# A nanobody against a response regulator receiver domain

The target is a response regulator receiver domain-containing protein from Thalassobaculum.

Target sequence: MTKICLVEDDPDLRENLAVVLGRADYDVRTASNGVHAIPMLLDWRPDMVVCDMLMPDGEGFEVLRSVQSTLPDTSFVMMSGAIGEVADVLEAARLLGADAILRKPFTPDELLETLARLRNQARTAVNVSAT

Starting nanobody, numbered sequentially: EVQLVESGGGLVQAGGSLRLSCAASGSISNAFLAGWYRQAPGKQRVVVASITSGGFTGYSNSVKGRFTISRDNAKNTVYLQMNSLKPEDTAVYYCWLYFSVESHYWGQGTQVTVSS

A model of the two together, with the target as the first chain:
Amino acid sequence: MTKICLVEDDPDLRENLAVVLGRADYDVRTASNGVHAIPMLLDWRPDMVVCDMLMPDGEGFEVLRSVQSTLPDTSFVMMSGAIGEVADVLEAARLLGADAILRKPFTPDELLETLARLRNQARTAVNVSAT
Amino acid sequence: EVQLVESGGGLVQAGGSLRLSCAASGSISNAFLAGWYRQAPGKQRVVVASITSGGFTGYSNSVKGRFTISRDNAKNTVYLQMNSLKPEDTAVYYCWLYFSVESHYWGQGTQVTVSS
């Protein structure tokens, strides 16, 4: 099944999102910070990463950097909790290679729709390459 | 509070180069992001380049391969090297620093005009 690394420092949100993803038949592993996430990414090589932007010391961008440099086939979804003033940060995250942004608060359906879209895009790219 | 002053704009022929500088009045070492945005006449301001505190860079498709963002934390300065300039690059260019939701700053902008 599609492997997802979920990086979120809020333990309640992390657990709730992991349940949502597990019920949708994703293979989910979680990390509470970038220090734990980055080794997991390198070893487990997930298909997708869902990562909180607003972790301390810009850790969300360091996770993104690791994915961009070592996991070219992995899709990256950045979660954002700030409203309004975060628009400029979201634009910067897209330039750094984030494939999608989820603005908090979001519903379980919004999360799952975003992941399904990215999974379909990855399948289309693989099929073209295989021909 | 940090003040940002852009410099290096001006009039240049298509195909030419400019280097923009953004001098900060205080330390930029703790800025998680820095970026260059531009606003063409009648259009919204959009990001063209960004750089993290760790030196990870990103570029819009319209400038990728032509523009290079860099930062010098010792000089509290962010740069944008602009090569192979096109008339479509004509805009006011703004420097931006992000420390947190409550602590992010814009410069006043510098005009770049590219003649055909």

Every structure and every effect on binding described here comes from computation, not experiment.

## CDR2 and the target's helical face

The first candidate is G54V+F56L+G58T. In the binder's CDR2, G54 makes a backbone hydrogen bond to target R65, F56 packs against target L64, R65, Q68 and L96, and G58 grazes target L95 and L96. The predicted effect is much weaker binding. No reliable pose emerges, so the cause is unclear, though branched side chains may fit poorly where glycines stood.

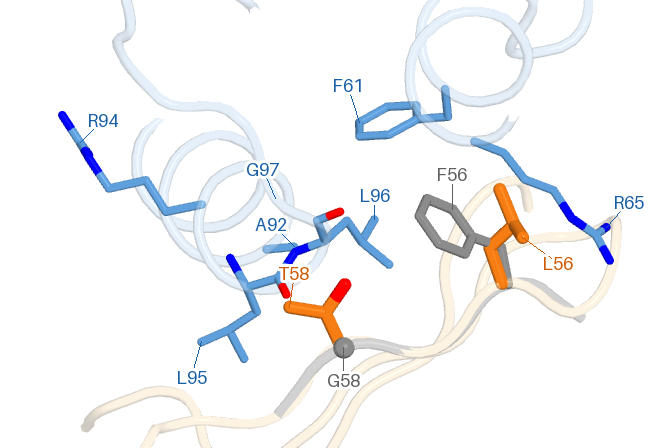
F56L and G58T are laid onto the earlier pose near target F61, R65, L95 and L96, with old side chains gray, new ones orange and target residues blue. Dashes in these pictures mark polar contacts in a single prediction; the discussion ignores those that don't recur across predictions.

T57D changes a CDR2 residue that only brushes target L96. Relative to the baseline, still the starting design, the candidate is predicted to bind about equally well and is not kept. Aspartate makes the same marginal contact, suggesting room for a charge here.

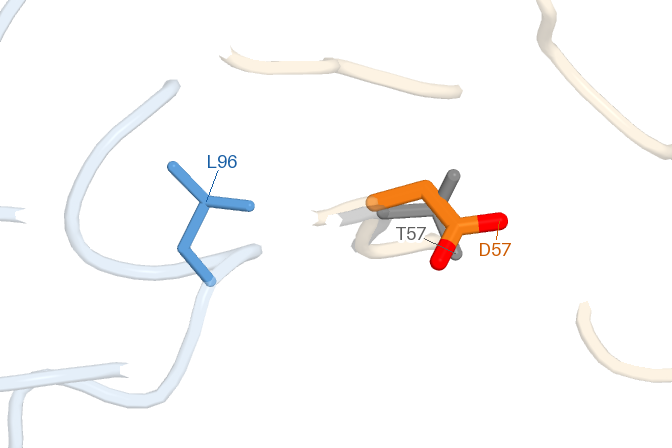
T57D is shown beside target L96.

F56Q+V101Y replaces the ring resting on target L64, R65, Q68 and L96, along with a CDR3 valine at the edge of target A82 and E85. The computed verdict is greatly reduced binding. The model finds no dependable pose, and the two swaps cannot be separated here.

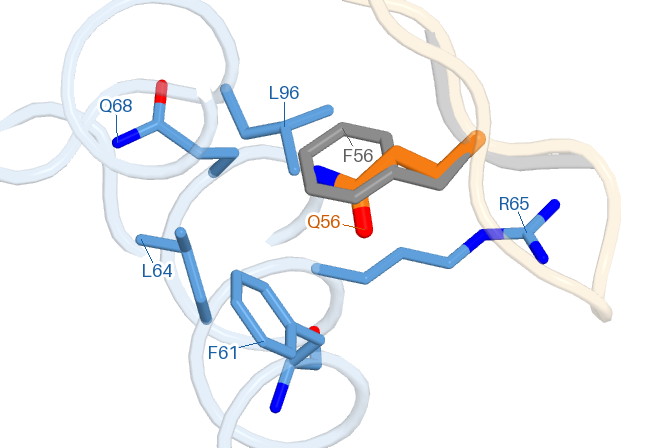
F56Q is laid onto the earlier pose among target F61, L64, R65, Q68 and L96.

S50T+G58Y enlarges two CDR2 residues: S50 sits against target A92, and G58 lies near target L95 and L96. The expected effect is far weaker binding. The pose is again uncertain; one possibility is that the added bulk holds the nanobody off this helix.

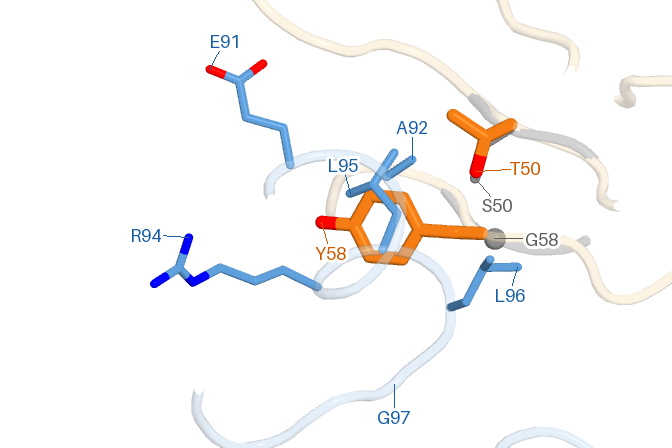
S50T and G58Y are laid onto the earlier pose near target A92, L95 and L96.

## CDR3 and the surface around target V89

H104Y changes a CDR3 histidine with no stable contact. The swap is predicted to make the nanobody a far better binder, and this candidate becomes the baseline. Tyrosine packs on target V86, D88 and V89 and hydrogen-bonds to D88, plausibly suiting a patch that mixes nonpolar side chains with an acid. Binder R45 gains a salt bridge to target D88, and binder V47 and L33 gain packing on target D88 and A92, respectively. Binder Y37 loses its hydrogen bond to that aspartate's backbone, and binder W106 its packing there.

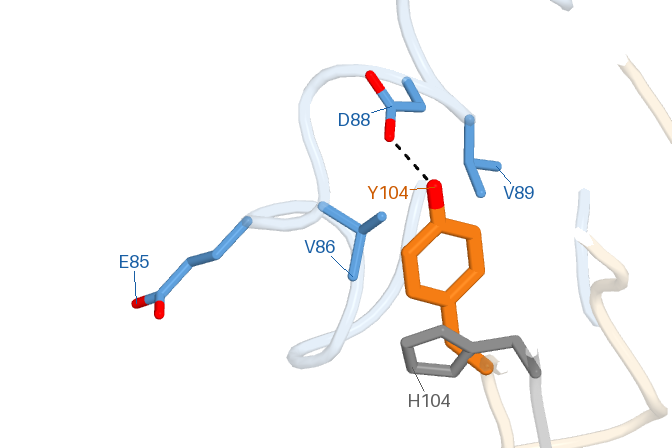
H104Y is shown with target E85, V86, D88 and V89.

Y59W+Y98G alters a CDR2 tyrosine skimming target L95 and a CDR3 tyrosine packed on target L54, I83 and V89. The modelled verdict is sharply reduced binding. W59 remains peripheral, while G98 has no lasting contact. Glycine may loosen CDR3, or tryptophan may be awkward to accommodate; neither is tested alone.

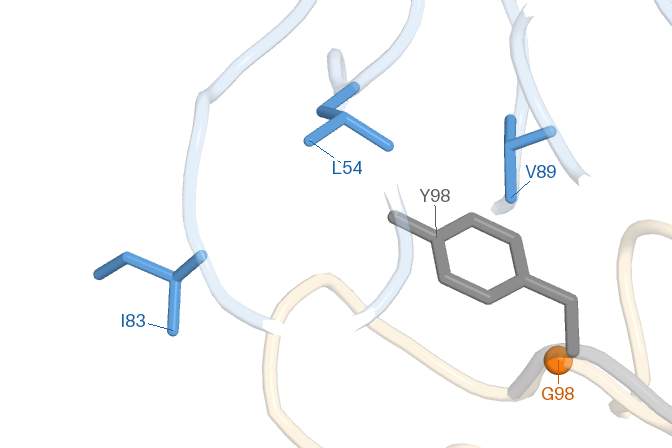
Y98G is shown with target L54, I83 and V89.

## CDR2 and the neighboring CDR3 surface

F56Q now comes alone, removing the ring that lies on target L64, R65, Q68 and L96. The predicted effect is weaker binding. Glutamine keeps R65 and L96 but loses L64 and Q68, probably because a narrow polar side chain covers this patch less well.

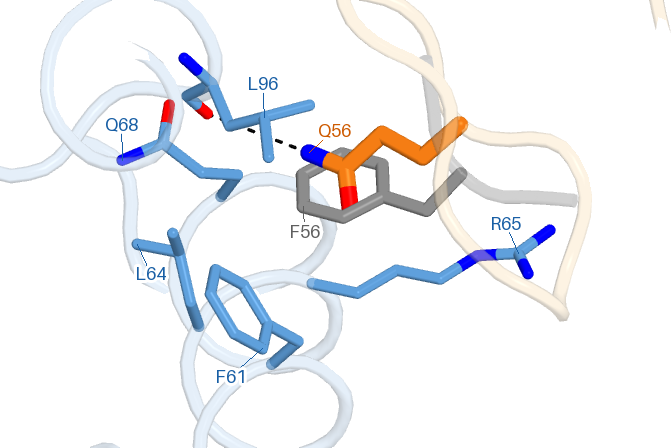
F56Q is shown with target F61, L64, R65, Q68 and L96.

S53R+Y98S changes a CDR2 serine with no steady partner and the tyrosine on target L54, I83 and V89. Relative to the baseline, the pair gives a better predicted binder and is carried forward. R53 just reaches target D57, S98 grazes target I83 and V89, and binder F32 loses its packing on target G58. These contacts do not explain the gain. The ring at 98 is evidently dispensable, so its loss alone is unlikely to account for the Y59W+Y98G result.

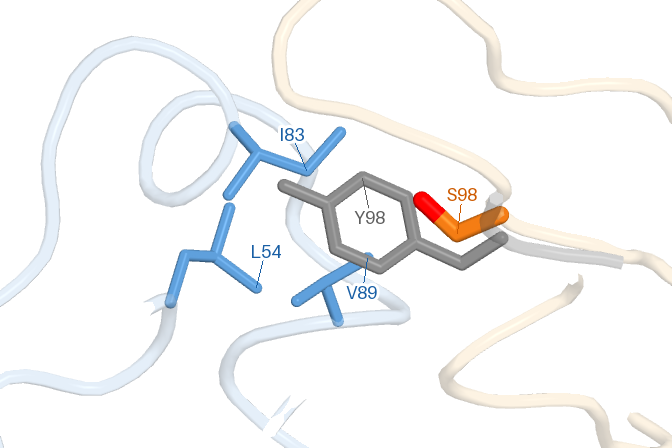
Y98S is shown with target L54, I83 and V89.

R53Y+F56Y+Y59M alters binder R53, near target D57; F56, on target L64, R65, Q68 and L96; and Y59, near target L95. The computed verdict is reduced binding. Y56 retains the packing and adds a hydrogen bond to the backbone of target L96, while Y53 brushes target E59 and M59 stays marginal. The contacts offer no clear cause.

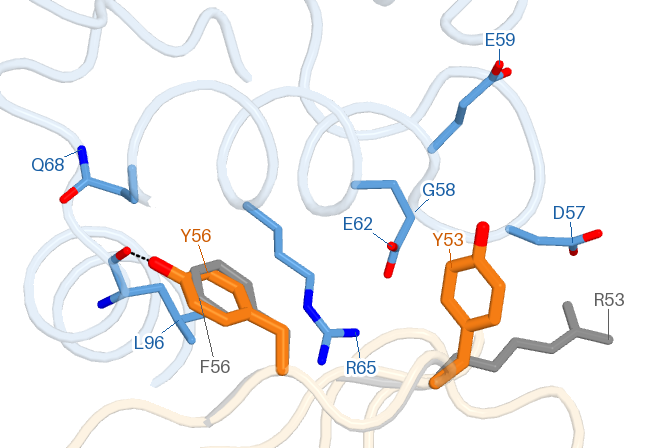
F56Y and R53Y are shown with target D57, E59, R65, Q68 and L96.

R53N removes the arginine's light touch on target D57. The expected effect is that binding gets neither stronger nor weaker, and R53 stays. Asparagine has no steady contact; binder F32 regains target G58, while binder T52 loses target L96. A positive charge at 53 therefore seems unnecessary.

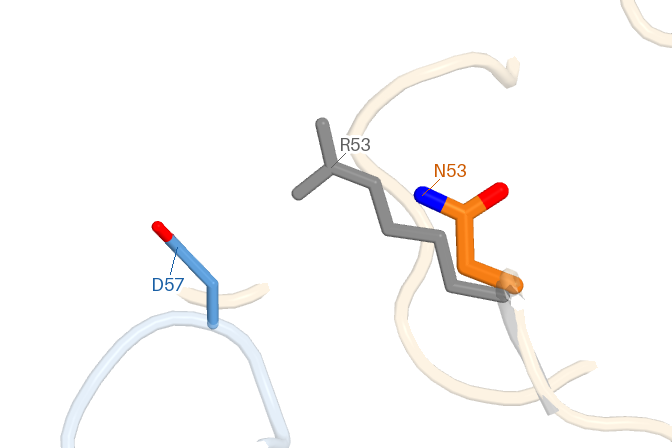
R53N is shown beside target D57.

## Side chains along the target helices

W96S truncates a CDR3 tryptophan packed on target D88, V89 and A92. The swap makes the nanobody a poorer predicted binder. Serine holds none of these contacts, and binder Y104 shifts toward target E85, losing target V86 and its hydrogen bond to D88. Binder Y37 recovers its bond to the backbone of target D88, apparently without making up the loss. The tryptophan probably both covers the helix and supports Y104.

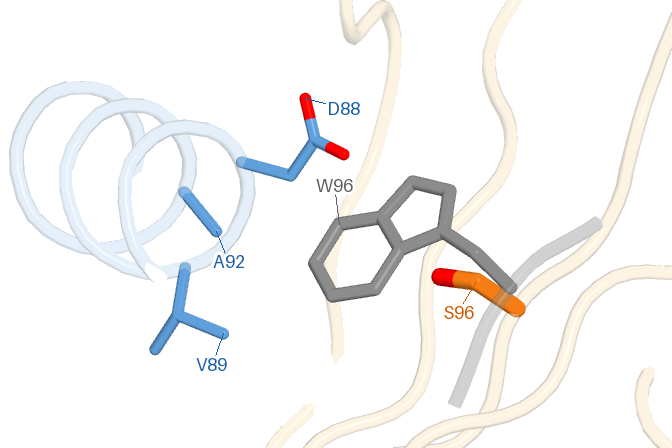
W96S is shown with target D88, V89 and A92.

F56Q returns on the current baseline, where the ring still meets target L64, R65, Q68 and L96. The modelled verdict is reduced binding. Glutamine hydrogen-bonds to the backbone of target L96 but again gives up L64 and Q68, suggesting that the bond cannot replace the ring's coverage.

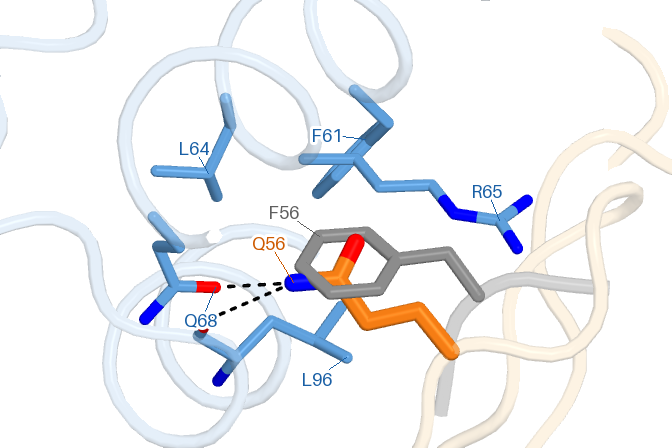
F56Q is shown among target F61, L64, R65, Q68 and L96.

N30G+S50A+V101T changes N30 in CDR1, which has no regular contact; S50, against target A92; and V101, lightly touching target L54, A82 and I83. The predicted effect is stronger binding, and all three swaps enter the baseline. A50 still packs on target A92, while G30 and T101 have no steady partners. Binder S100 now packs on and hydrogen-bonds to target D57, and binder F32 regains target G58. Alanine may suit the small nonpolar contact, and CDR3 may settle differently, but no single swap can be credited.

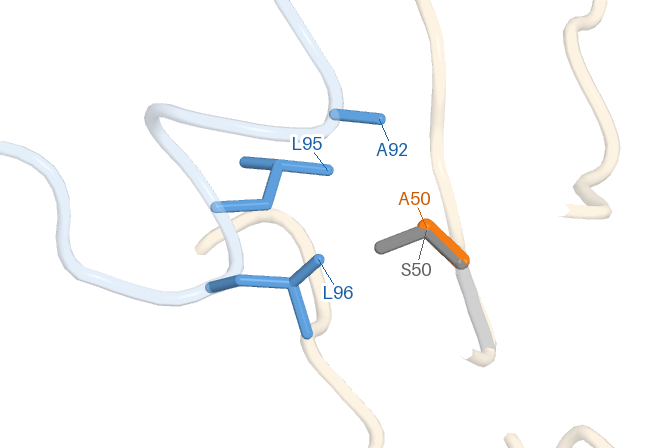
S50A is shown with target A92, L95 and L96.

F56M+Y104S removes two rings, one on target L64, R65, Q68 and L96, the other on target V86, D88 and V89. Relative to the baseline, the candidate is expected to bind more poorly. Methionine keeps its patch except for Q68, whereas S104 merely grazes target E85. Binder W106 gains a hydrogen bond to target D88, but binder S100 loses target D57. Lost aromatic packing at either site could contribute.

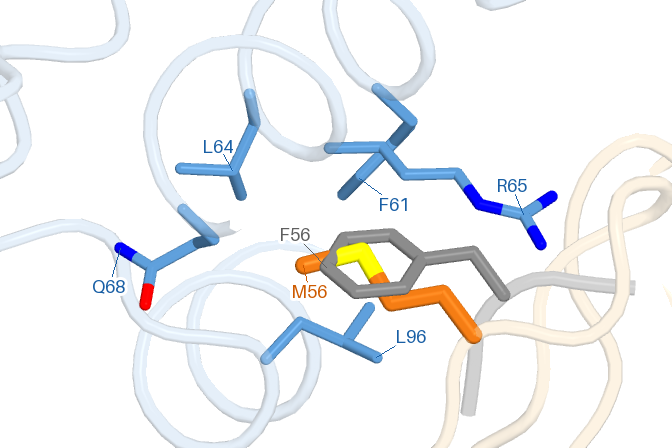
F56M is shown with target F61, L64, R65, Q68 and L96.

## Acidic borders of the site

G54D+G58L+E102G replaces the glycine bonded through its backbone to target R65, the glycine near target L95 and L96, and a CDR3 glutamate packed on target I83. The computed verdict is greatly reduced binding. D54 and binder R53 form salt bridges with target R65 and E62, respectively, and L58 packs on target A92, L95 and L96. However, G102 loses target I83, binder L33 and A50 lose target A92, and binder T52 loses target F61. The new side chains may wedge the surfaces apart, consistent with the earlier candidates that enlarge these glycines.

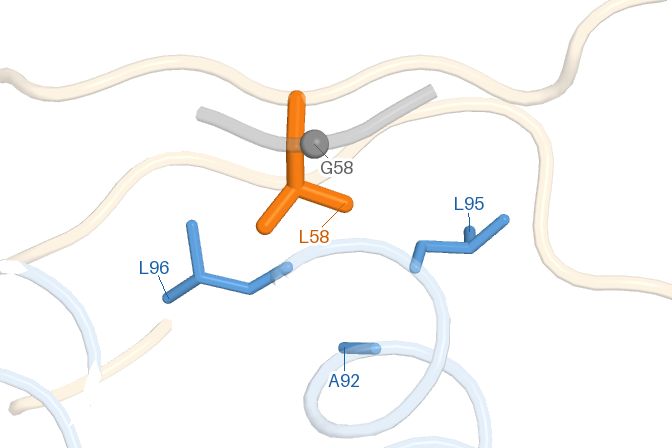
G58L is shown with target A92, L95 and L96.

Y104D replaces the tyrosine that packs on target V86, D88 and V89 and hydrogen-bonds to D88. The predicted effect is much weaker binding. Aspartate lies against the like-charged target E85. Binder Y37 and W106 regain their earlier contacts with target D88, but binder V47 loses its packing there and its backbone bond to target E91. Charge repulsion probably compounds the loss of the ring.

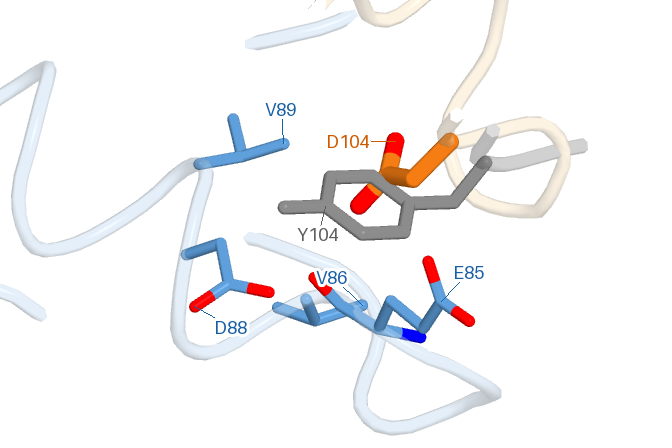
Y104D is shown with target E85, V86, D88 and V89.

F32K+R53S changes the CDR1 phenylalanine on target L54, G58 and F61, and the arginine near target D57. The pair yields a poorer predicted binder than the baseline. K32 forms a salt bridge with target E59, which S53 barely reaches, and binder S100 loses target D57. Since position 53 tolerates asparagine, trading the packed ring for an exposed ion pair is the likelier cause, though it is not isolated.

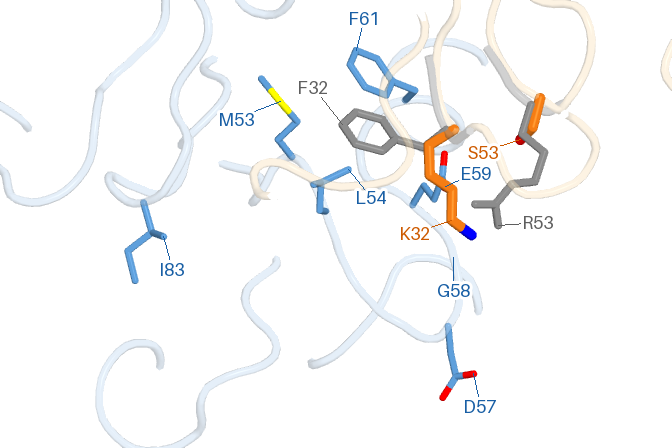
F32K and R53S are shown with target L54, D57, G58, E59 and F61.

## What this target wants from a binder

The best design carries N30G+S50A+S53R+Y98S+V101T+H104Y. It has a confidently modelled interface and is predicted to bind far better than the start.

Final sequence: EVQLVESGGGLVQAGGSLRLSCAASGSISGAFLAGWYRQAPGKQRVVVAAITRGGFTGYSNSVKGRFTISRDNAKNTVYLQMNSLKPEDTAVYYCWLSFSTESYYWGQGTQVTVSS

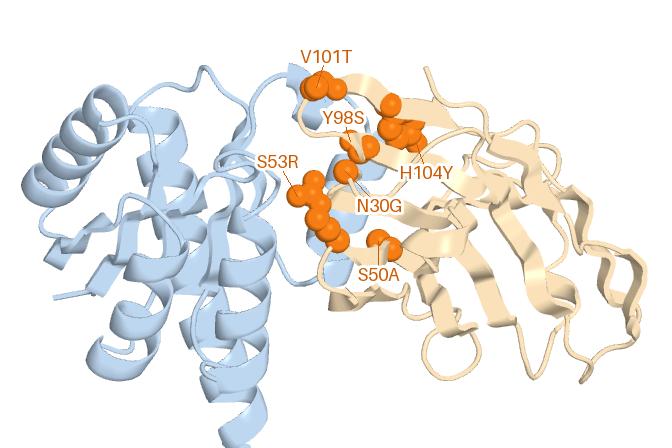
The final complex shows the target in pale blue, the binder in pale orange and the side chains that differ from the start as orange spheres.

The predictions favor aromatic coverage of the target's nonpolar patches. Single swaps give the clearest support to binder Y104 on target V86, D88 and V89, binder W96 on target D88, V89 and A92, and binder F56 on target L64, R65, Q68 and L96. Binder F32 on target L54, G58 and F61 has less direct support.

Around these rings, binder L33, V47, A50 and T52 pack against the helices, while binder R45 and S100 supply polar partners for target D88 and D57. Combined swaps suggest keeping binder positions 50, 54 and 58 small, with glycine at the last two. Binder positions 53 and 57 appear more tolerant, and 98 needs no ring.

The predictions argue against an acid at binder position 104, crowding CDR2 against the helices, and giving up broad packing for a lone hydrogen bond or salt bridge.